Scientist: The target is a dTTP/UTP pyrophosphatase from Bacteroidota: MENVITDILNPGKFRIVLASQSPRRRELLSQLGLSFEVASKDVDESFPPHLHPADAARYIAERKAREFSGDWPDALVITADTIVTIDGQILGKPADAAAARGMLHRLSGRAHEVITAVAFSWQGQIHVFHETTEVRFRALATWEIEHYITNYRPFDKAGAYGIQEWIGMAAIETVTGSYTNVVGLPTARVYQELQRIAGVLLRA

The starting nanobody, numbered sequentially, is: QLQLVESGGGLVQAGGSLRLSCTASGSYFNAGWFRQGPGKEREFVAVIIGRSGKTYYVDSVKGRFTISRDNAKNTLYLQMNSLKSEDTAVYYCAAAQRFDEPRQYWGKGTRVTVSS

Structure prediction before any mutation:
Amino acid sequence: MENVITDILNPGKFRIVLASQSPRRRELLSQLGLSFEVASKDVDESFPPHLHPADAARYIAERKAREFSGDWPDALVITADTIVTIDGQILGKPADAAAARGMLHRLSGRAHEVITAVAFSWQGQIHVFHETTEVRFRALATWEIEHYITNYRPFDKAGAYGIQEWIGMAAIETVTGSYTNVVGLPTARVYQELQRIAGVLLRA
Amino acid sequence: QLQLVESGGGLVQAGGSLRLSCTASGSYFNAGWFRQGPGKEREFVAVIIGRSGKTYYVDSVKGRFTISRDNAKNTLYLQMNSLKSEDTAVYYCAAAQRFDEPRQYWGKGTRVTVSS
């Protein structure tokens, strides 16, 4: 669908590729009104030990952008990586229900940070940025944790939860910062960065 | 600091042709031409973007003007054919060194006068 937002964000009509396996990122970017193609492949998500969480997210997003840009040399490639951190420690995706239970107990009654880094790759240049959102859970009862794991199966999510799911509706006390950043893409910041790119050499 | 120097302006009769040059002191990512006619605001004319060299033009010059570059010489060109009196303006070269940064560098301009 063509609309005014698509023309504003991409007046040069460049190909835009979202290089992500995340259905959530696809949906979020689509809701901005951007026209884009989707691509995915397995990319090594390891990072140098001892990186601060934000630097780790930026490193992974940038690595994805470099890997995908070779496949689409004429496109603006968008990649992202989302990290959940508490006490400076990164929480990954839980391997099983026991790991998910441990993560949710750890987040219960506390604030943590969700960091999403985004990389834009265009014709040999890469631009990386990130947003940080603080999320606070109220204390979670054991039965609530078991209910969520059993019925929502959050094994594909960093920190063992998706904010858009039941647990986000029932148990989040506060969110400070971008909500969509927690879902998987800091859409307001992405919008601003796309506008900046659209403005280069198109206005006096 | 990237420096841009335009040349090639002058007086030409309507229907004629003129070629402008812009020499850059270093490399750039995007570059283009703008112009400012008498009593008017500066307007976009043409741009050449990135390593791919994709070009864009304002509608009023499409088919008459061609932007090109010679990377070995760090030089940008504007070939202007079928010139009209409306094309009379000071022509400015502009460039940017990154796609994600709006900082632009500008030349001093070169005057083009199209007489009838």

Colleague: All structures and binding outcomes here are computed rather than measured.

Scientist: What does F29N/P102W do to the nanobody?

Colleague: It is expected to reduce affinity sharply. Binder F29 originally rests against target W122, Q123 and Q125, while P102 grazes target R196 and V200. The variant has no reliable placement, so neither substitution can be singled out.

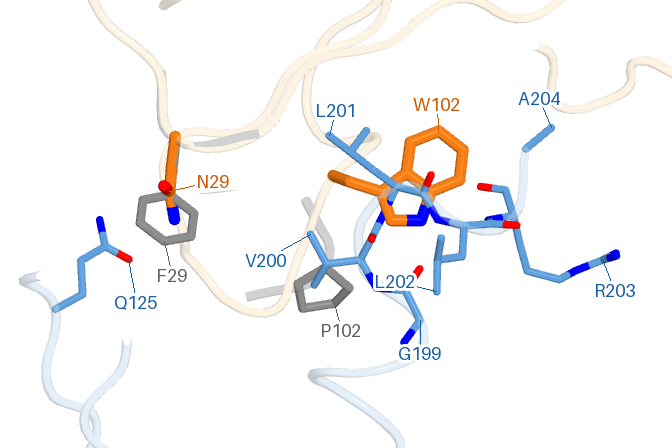
F29N/P102W overlaid on the earlier pose near target Q125 and G199 to A204, with old side chains gray, new ones orange and target residues blue. In every panel, a dashed line is a polar contact in that particular model; the description keeps to bonds found in a majority of the models.

Scientist: And Y56I/F99Y?

Colleague: A far poorer predicted binder, with no dependable pose. Isoleucine cannot keep Y56's hydrogen bond to the target G12 backbone. F99 sits among target F120, W122, H127 and I197, where an added hydroxyl may be costly to bury.

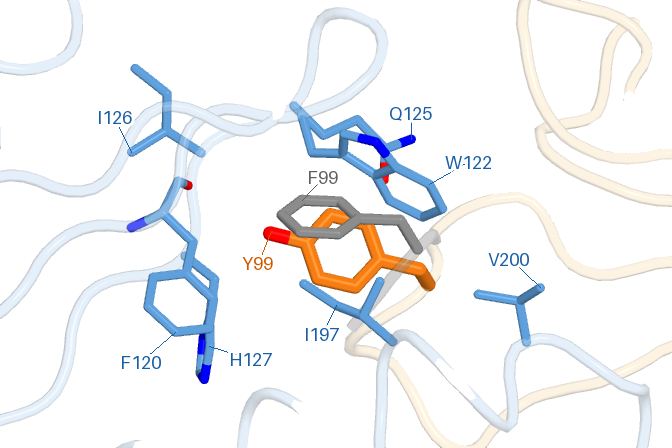
F99Y near target F120, W122, H127 and I197.

Scientist: How does R98H/Q104V fare?

Colleague: Binding is predicted to diminish greatly. Binder R98 lies against target Q125 and hydrogen-bonds to the I126 backbone, whereas binder Q104 is peripheral. The new pose is too uncertain to explain the loss.

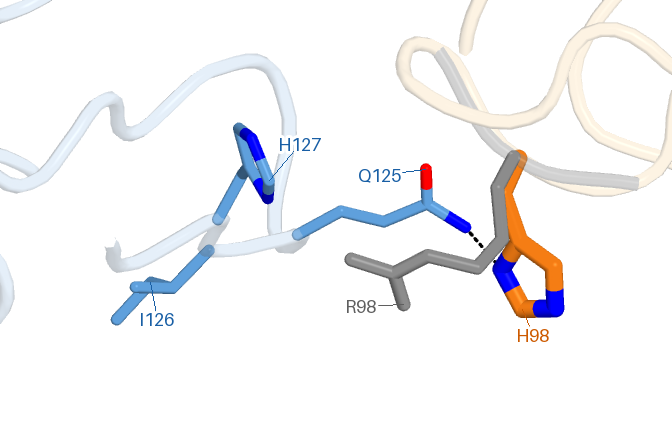
R98H beside target Q125, I126 and H127.

Scientist: What about F29Y/S52H?

Colleague: Expected affinity is much reduced. Both side chains grow beside target Q123, which F29 touches and S52 hydrogen-bonds to. Crowding is possible, but no trustworthy pose shows it.

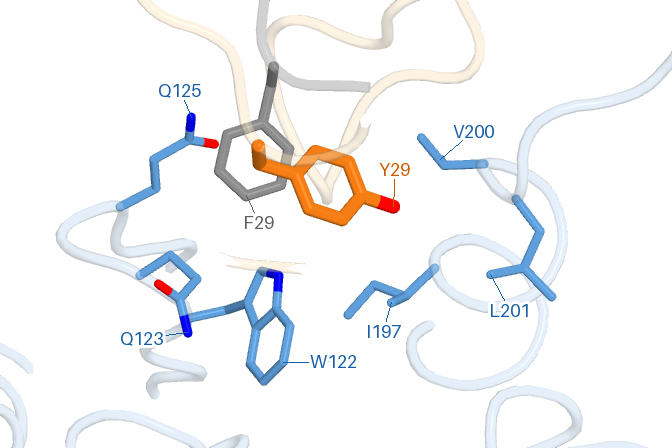
F29Y near target W122, Q123 and Q125.

Scientist: What happens with N30R?

Colleague: It is a far better predicted binder and becomes the working design. Asparagine only skims target V200 and L201. Arginine lies against both and hydrogen-bonds to the V200 backbone, so its reach probably helps, even though binder S52 loses its bonds to target Q123.

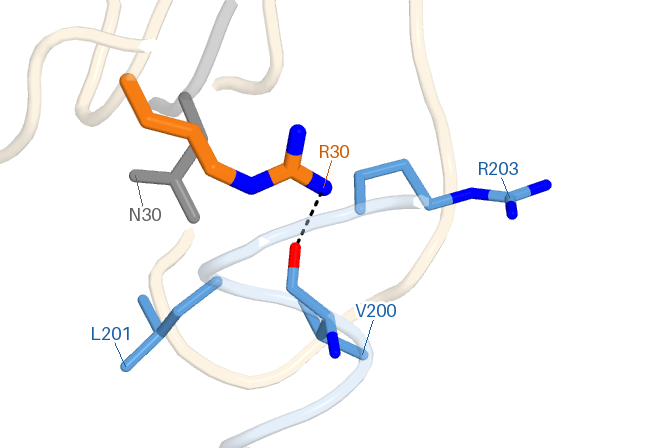
N30R beside target V200, L201 and R203.

Scientist: And adding G50S to that?

Colleague: That is predicted to diminish binding. Glycine brushes target Q123, while serine finds no lasting contact. Binder F29 and R30 also lose target L201, suggesting that the loops settle differently.

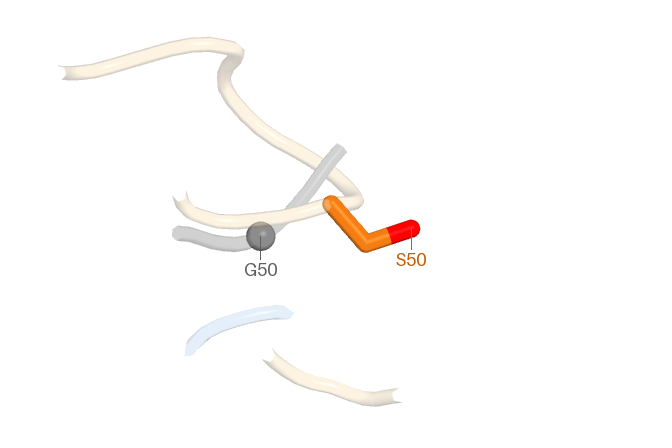
G50S, with the earlier binder overlaid on the new pose.

Scientist: What comes of G50A/R98E?

Colleague: A much poorer predicted binder that cannot be placed reliably. Alanine may restrict the loop, and glutamate's side chain cannot donate a hydrogen bond to the target I126 backbone as arginine's does. Either could contribute.

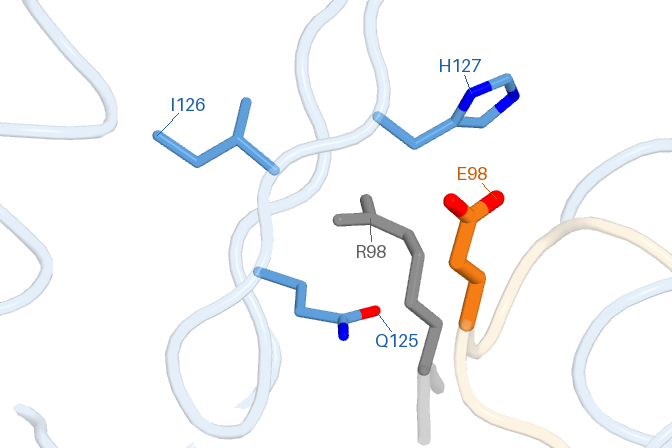
R98E near target Q125, I126 and H127.

Scientist: How about R30Y/Q97Y/R98N/F99Y?

Colleague: Together they are expected to reduce affinity severely. The replaced residues hydrogen-bond to target V200, Q125 and I126, but without a credible new pose, it is unclear which contacts fail.

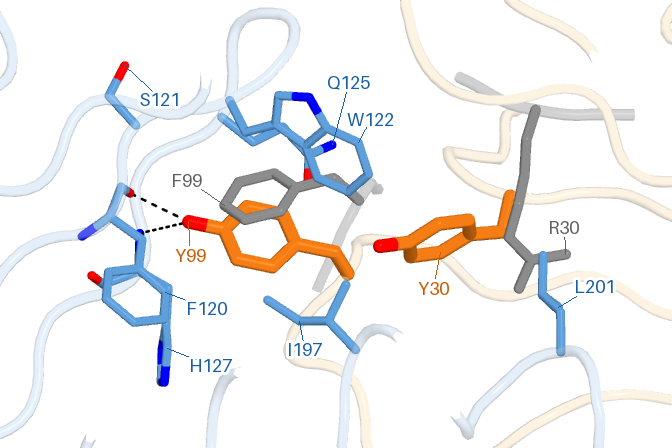
R30Y and F99Y with target F120, W122, I197 and L201.

Scientist: And Y56L/D100S?

Colleague: Predicted binding diminishes steeply. Leucine still touches target G12 and L202, but loses F14 and the G12 hydrogen bond. Serine keeps the backbone-mediated bond to target R196, but loses I197 and the H127 hydrogen bond. Both may be too short.

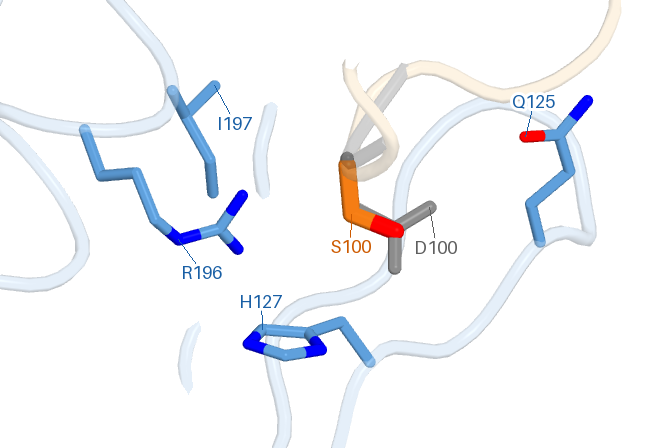
D100S near target H127, R196 and I197.

Scientist: What does Q97T/R103Y give?

Colleague: A better predicted binder, which becomes the working design. Binder position 97 keeps its backbone bond to target Q125. R103 has no stable contact, whereas tyrosine leans on target L201 and hydrogen-bonds to its backbone. That may explain the gain, although the trial doesn't separate the substitutions.

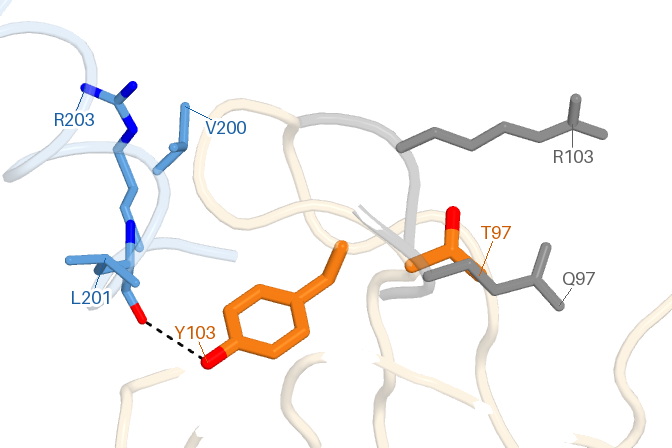
Q97T/R103Y with target V200, L201 and R203, the earlier binder overlaid on the new pose.

Scientist: And R51G/K54Y/R98G/D100L?

Colleague: This set is expected to enhance affinity and is carried forward. Where K54 hardly engages, tyrosine contacts target G12, F14, W122 and L201 and bonds to the G12 backbone. L100 gives up aspartate's hydrogen bonds but nestles against target H127, R196 and I197. The glycines surrender bonds to target Q123 and I126. Added nonpolar contact plausibly outweighs these losses.

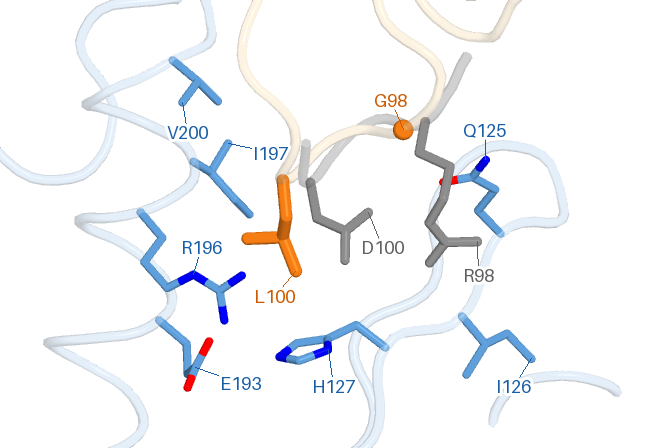
R98G and D100L near target Q125, H127, R196 and I197.

Scientist: What is the effect of P102E?

Colleague: It makes a poorer predicted binder. Both residues touch target V200, but binder Y54 loses packing against target G12, W122 and L201. Proline's rigidity may help hold the binder's orientation.

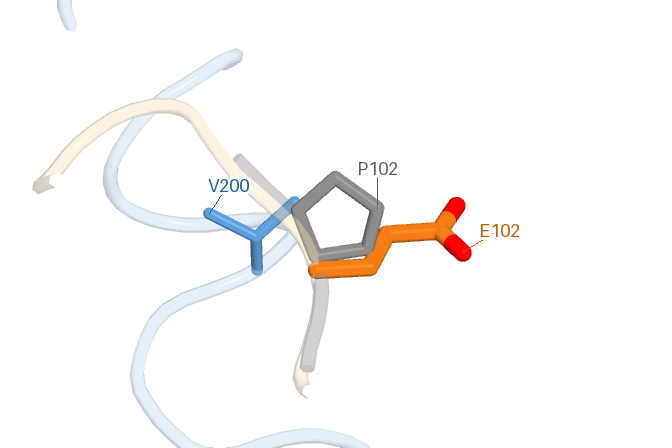
P102E beside target V200.

Scientist: How does R30Y/E101F compare?

Colleague: It is predicted to diminish binding greatly, leaving the pose unresolved. Binder E101 only grazes target V200, while R30 bonds to its backbone. Both trials containing R30Y fare badly, but neither isolates it.

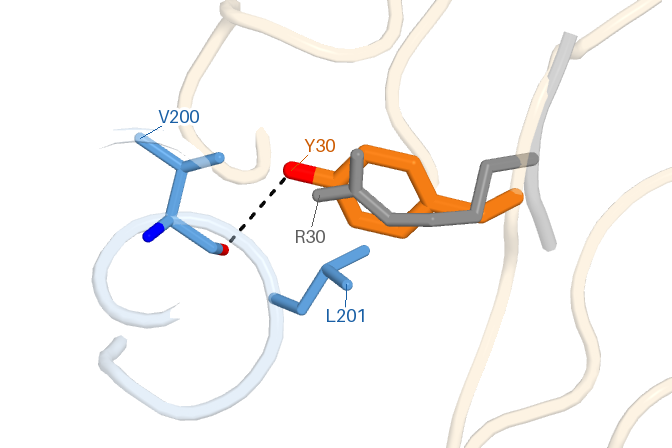
R30Y near target V200 and L201.

Scientist: And Q104D?

Colleague: Predicted binding is essentially unchanged, so the working design stays. Neither side chain holds a target contact, which probably explains the tolerance.

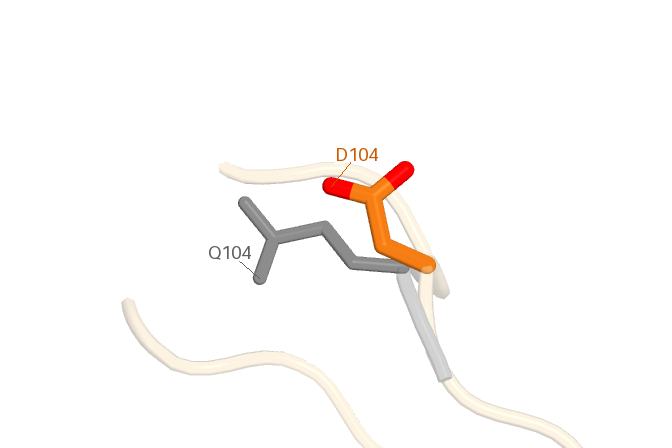
Q104D on the binder.

Scientist: What about V47L/P102W?

Colleague: A large reduction in affinity is expected. Leucine meets target L201 more closely than valine, and tryptophan adds target G199 to proline's V200 contact. However, binder Y54 loses target W122 and L201, so the added bulk may displace more useful contacts.

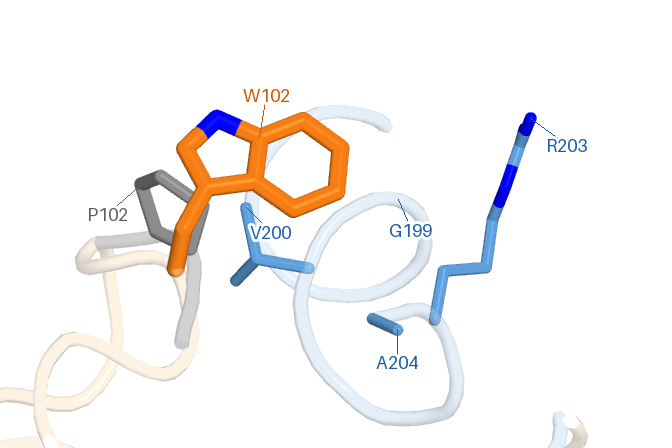
P102W near target G199, V200, R203 and A204.

Scientist: What does L100D do?

Colleague: Restoring aspartate is predicted to diminish binding. It forms a salt bridge with target R196 and keeps I197, but loses leucine's contact with H127. This patch seems to prefer nonpolar coverage, perhaps because stripping water from a charge is costly.

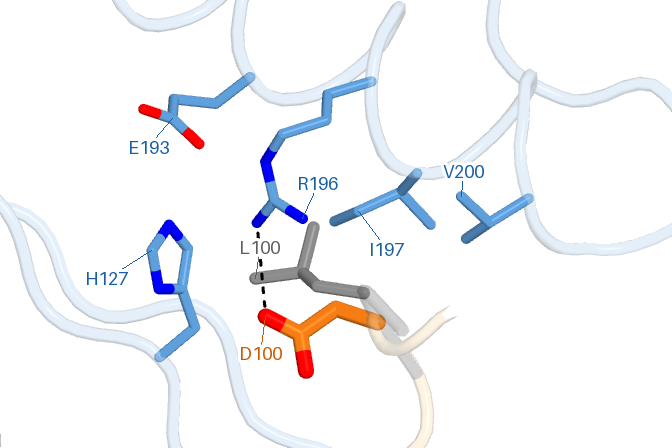
L100D among target H127, E193, R196 and I197.

Scientist: And Y54N?

Colleague: That gives a far poorer predicted binder. Asparagine merely brushes target D74, abandoning the G12 hydrogen bond and the contacts with F14, W122 and L201. Tyrosine probably suits this site because it combines a broad ring with a hydroxyl.

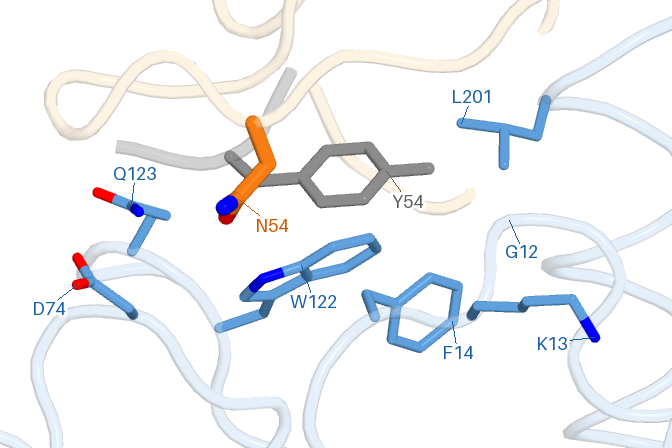
Y54N with target G12, F14, D74, W122 and L201.

Scientist: Which design is best overall?

Colleague: The one carrying N30R/R51G/K54Y/Q97T/R98G/D100L/R103Y, a far better predicted binder than the start, with a confidently modelled interface: QLQLVESGGGLVQAGGSLRLSCTASGSYFRAGWFRQGPGKEREFVAVIIGGSGYTYYVDSVKGRFTISRDNAKNTLYLQMNSLKSEDTAVYYCAAATGFLEPYQYWGKGTRVTVSS

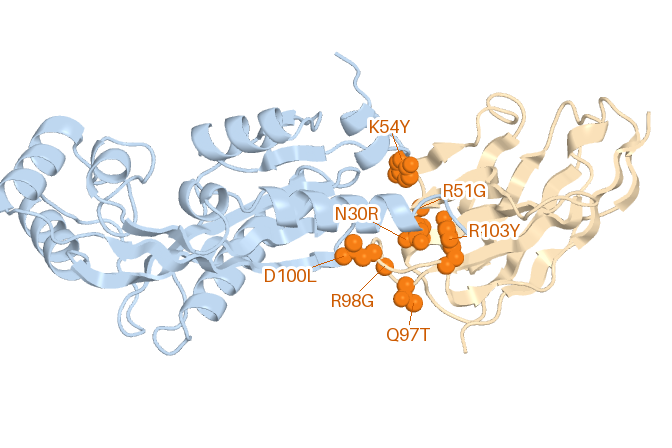
The final complex, with the target pale blue, the binder pale orange and substituted side chains as orange spheres.

Scientist: So what does this target want from a binder?

Colleague: The predictions favor covering nonpolar patches while hydrogen-bonding to the target's backbone. Single substitutions support a long arginine at binder position 30 reaching target V200, tyrosine at 54 spanning target G12, F14 and W122, and leucine over aspartate at 100. Binder F29, Y56, F99 and Y103 add aromatic contacts, though the evidence for them comes from combined substitutions.

The predictions also favor keeping binder G50 and P102. They argue against a small polar residue at 54 and, less certainly, against extra hydroxyls at 29 and 99 or tryptophan at 102. A new contact or salt bridge is best judged alongside what the rest of the interface loses.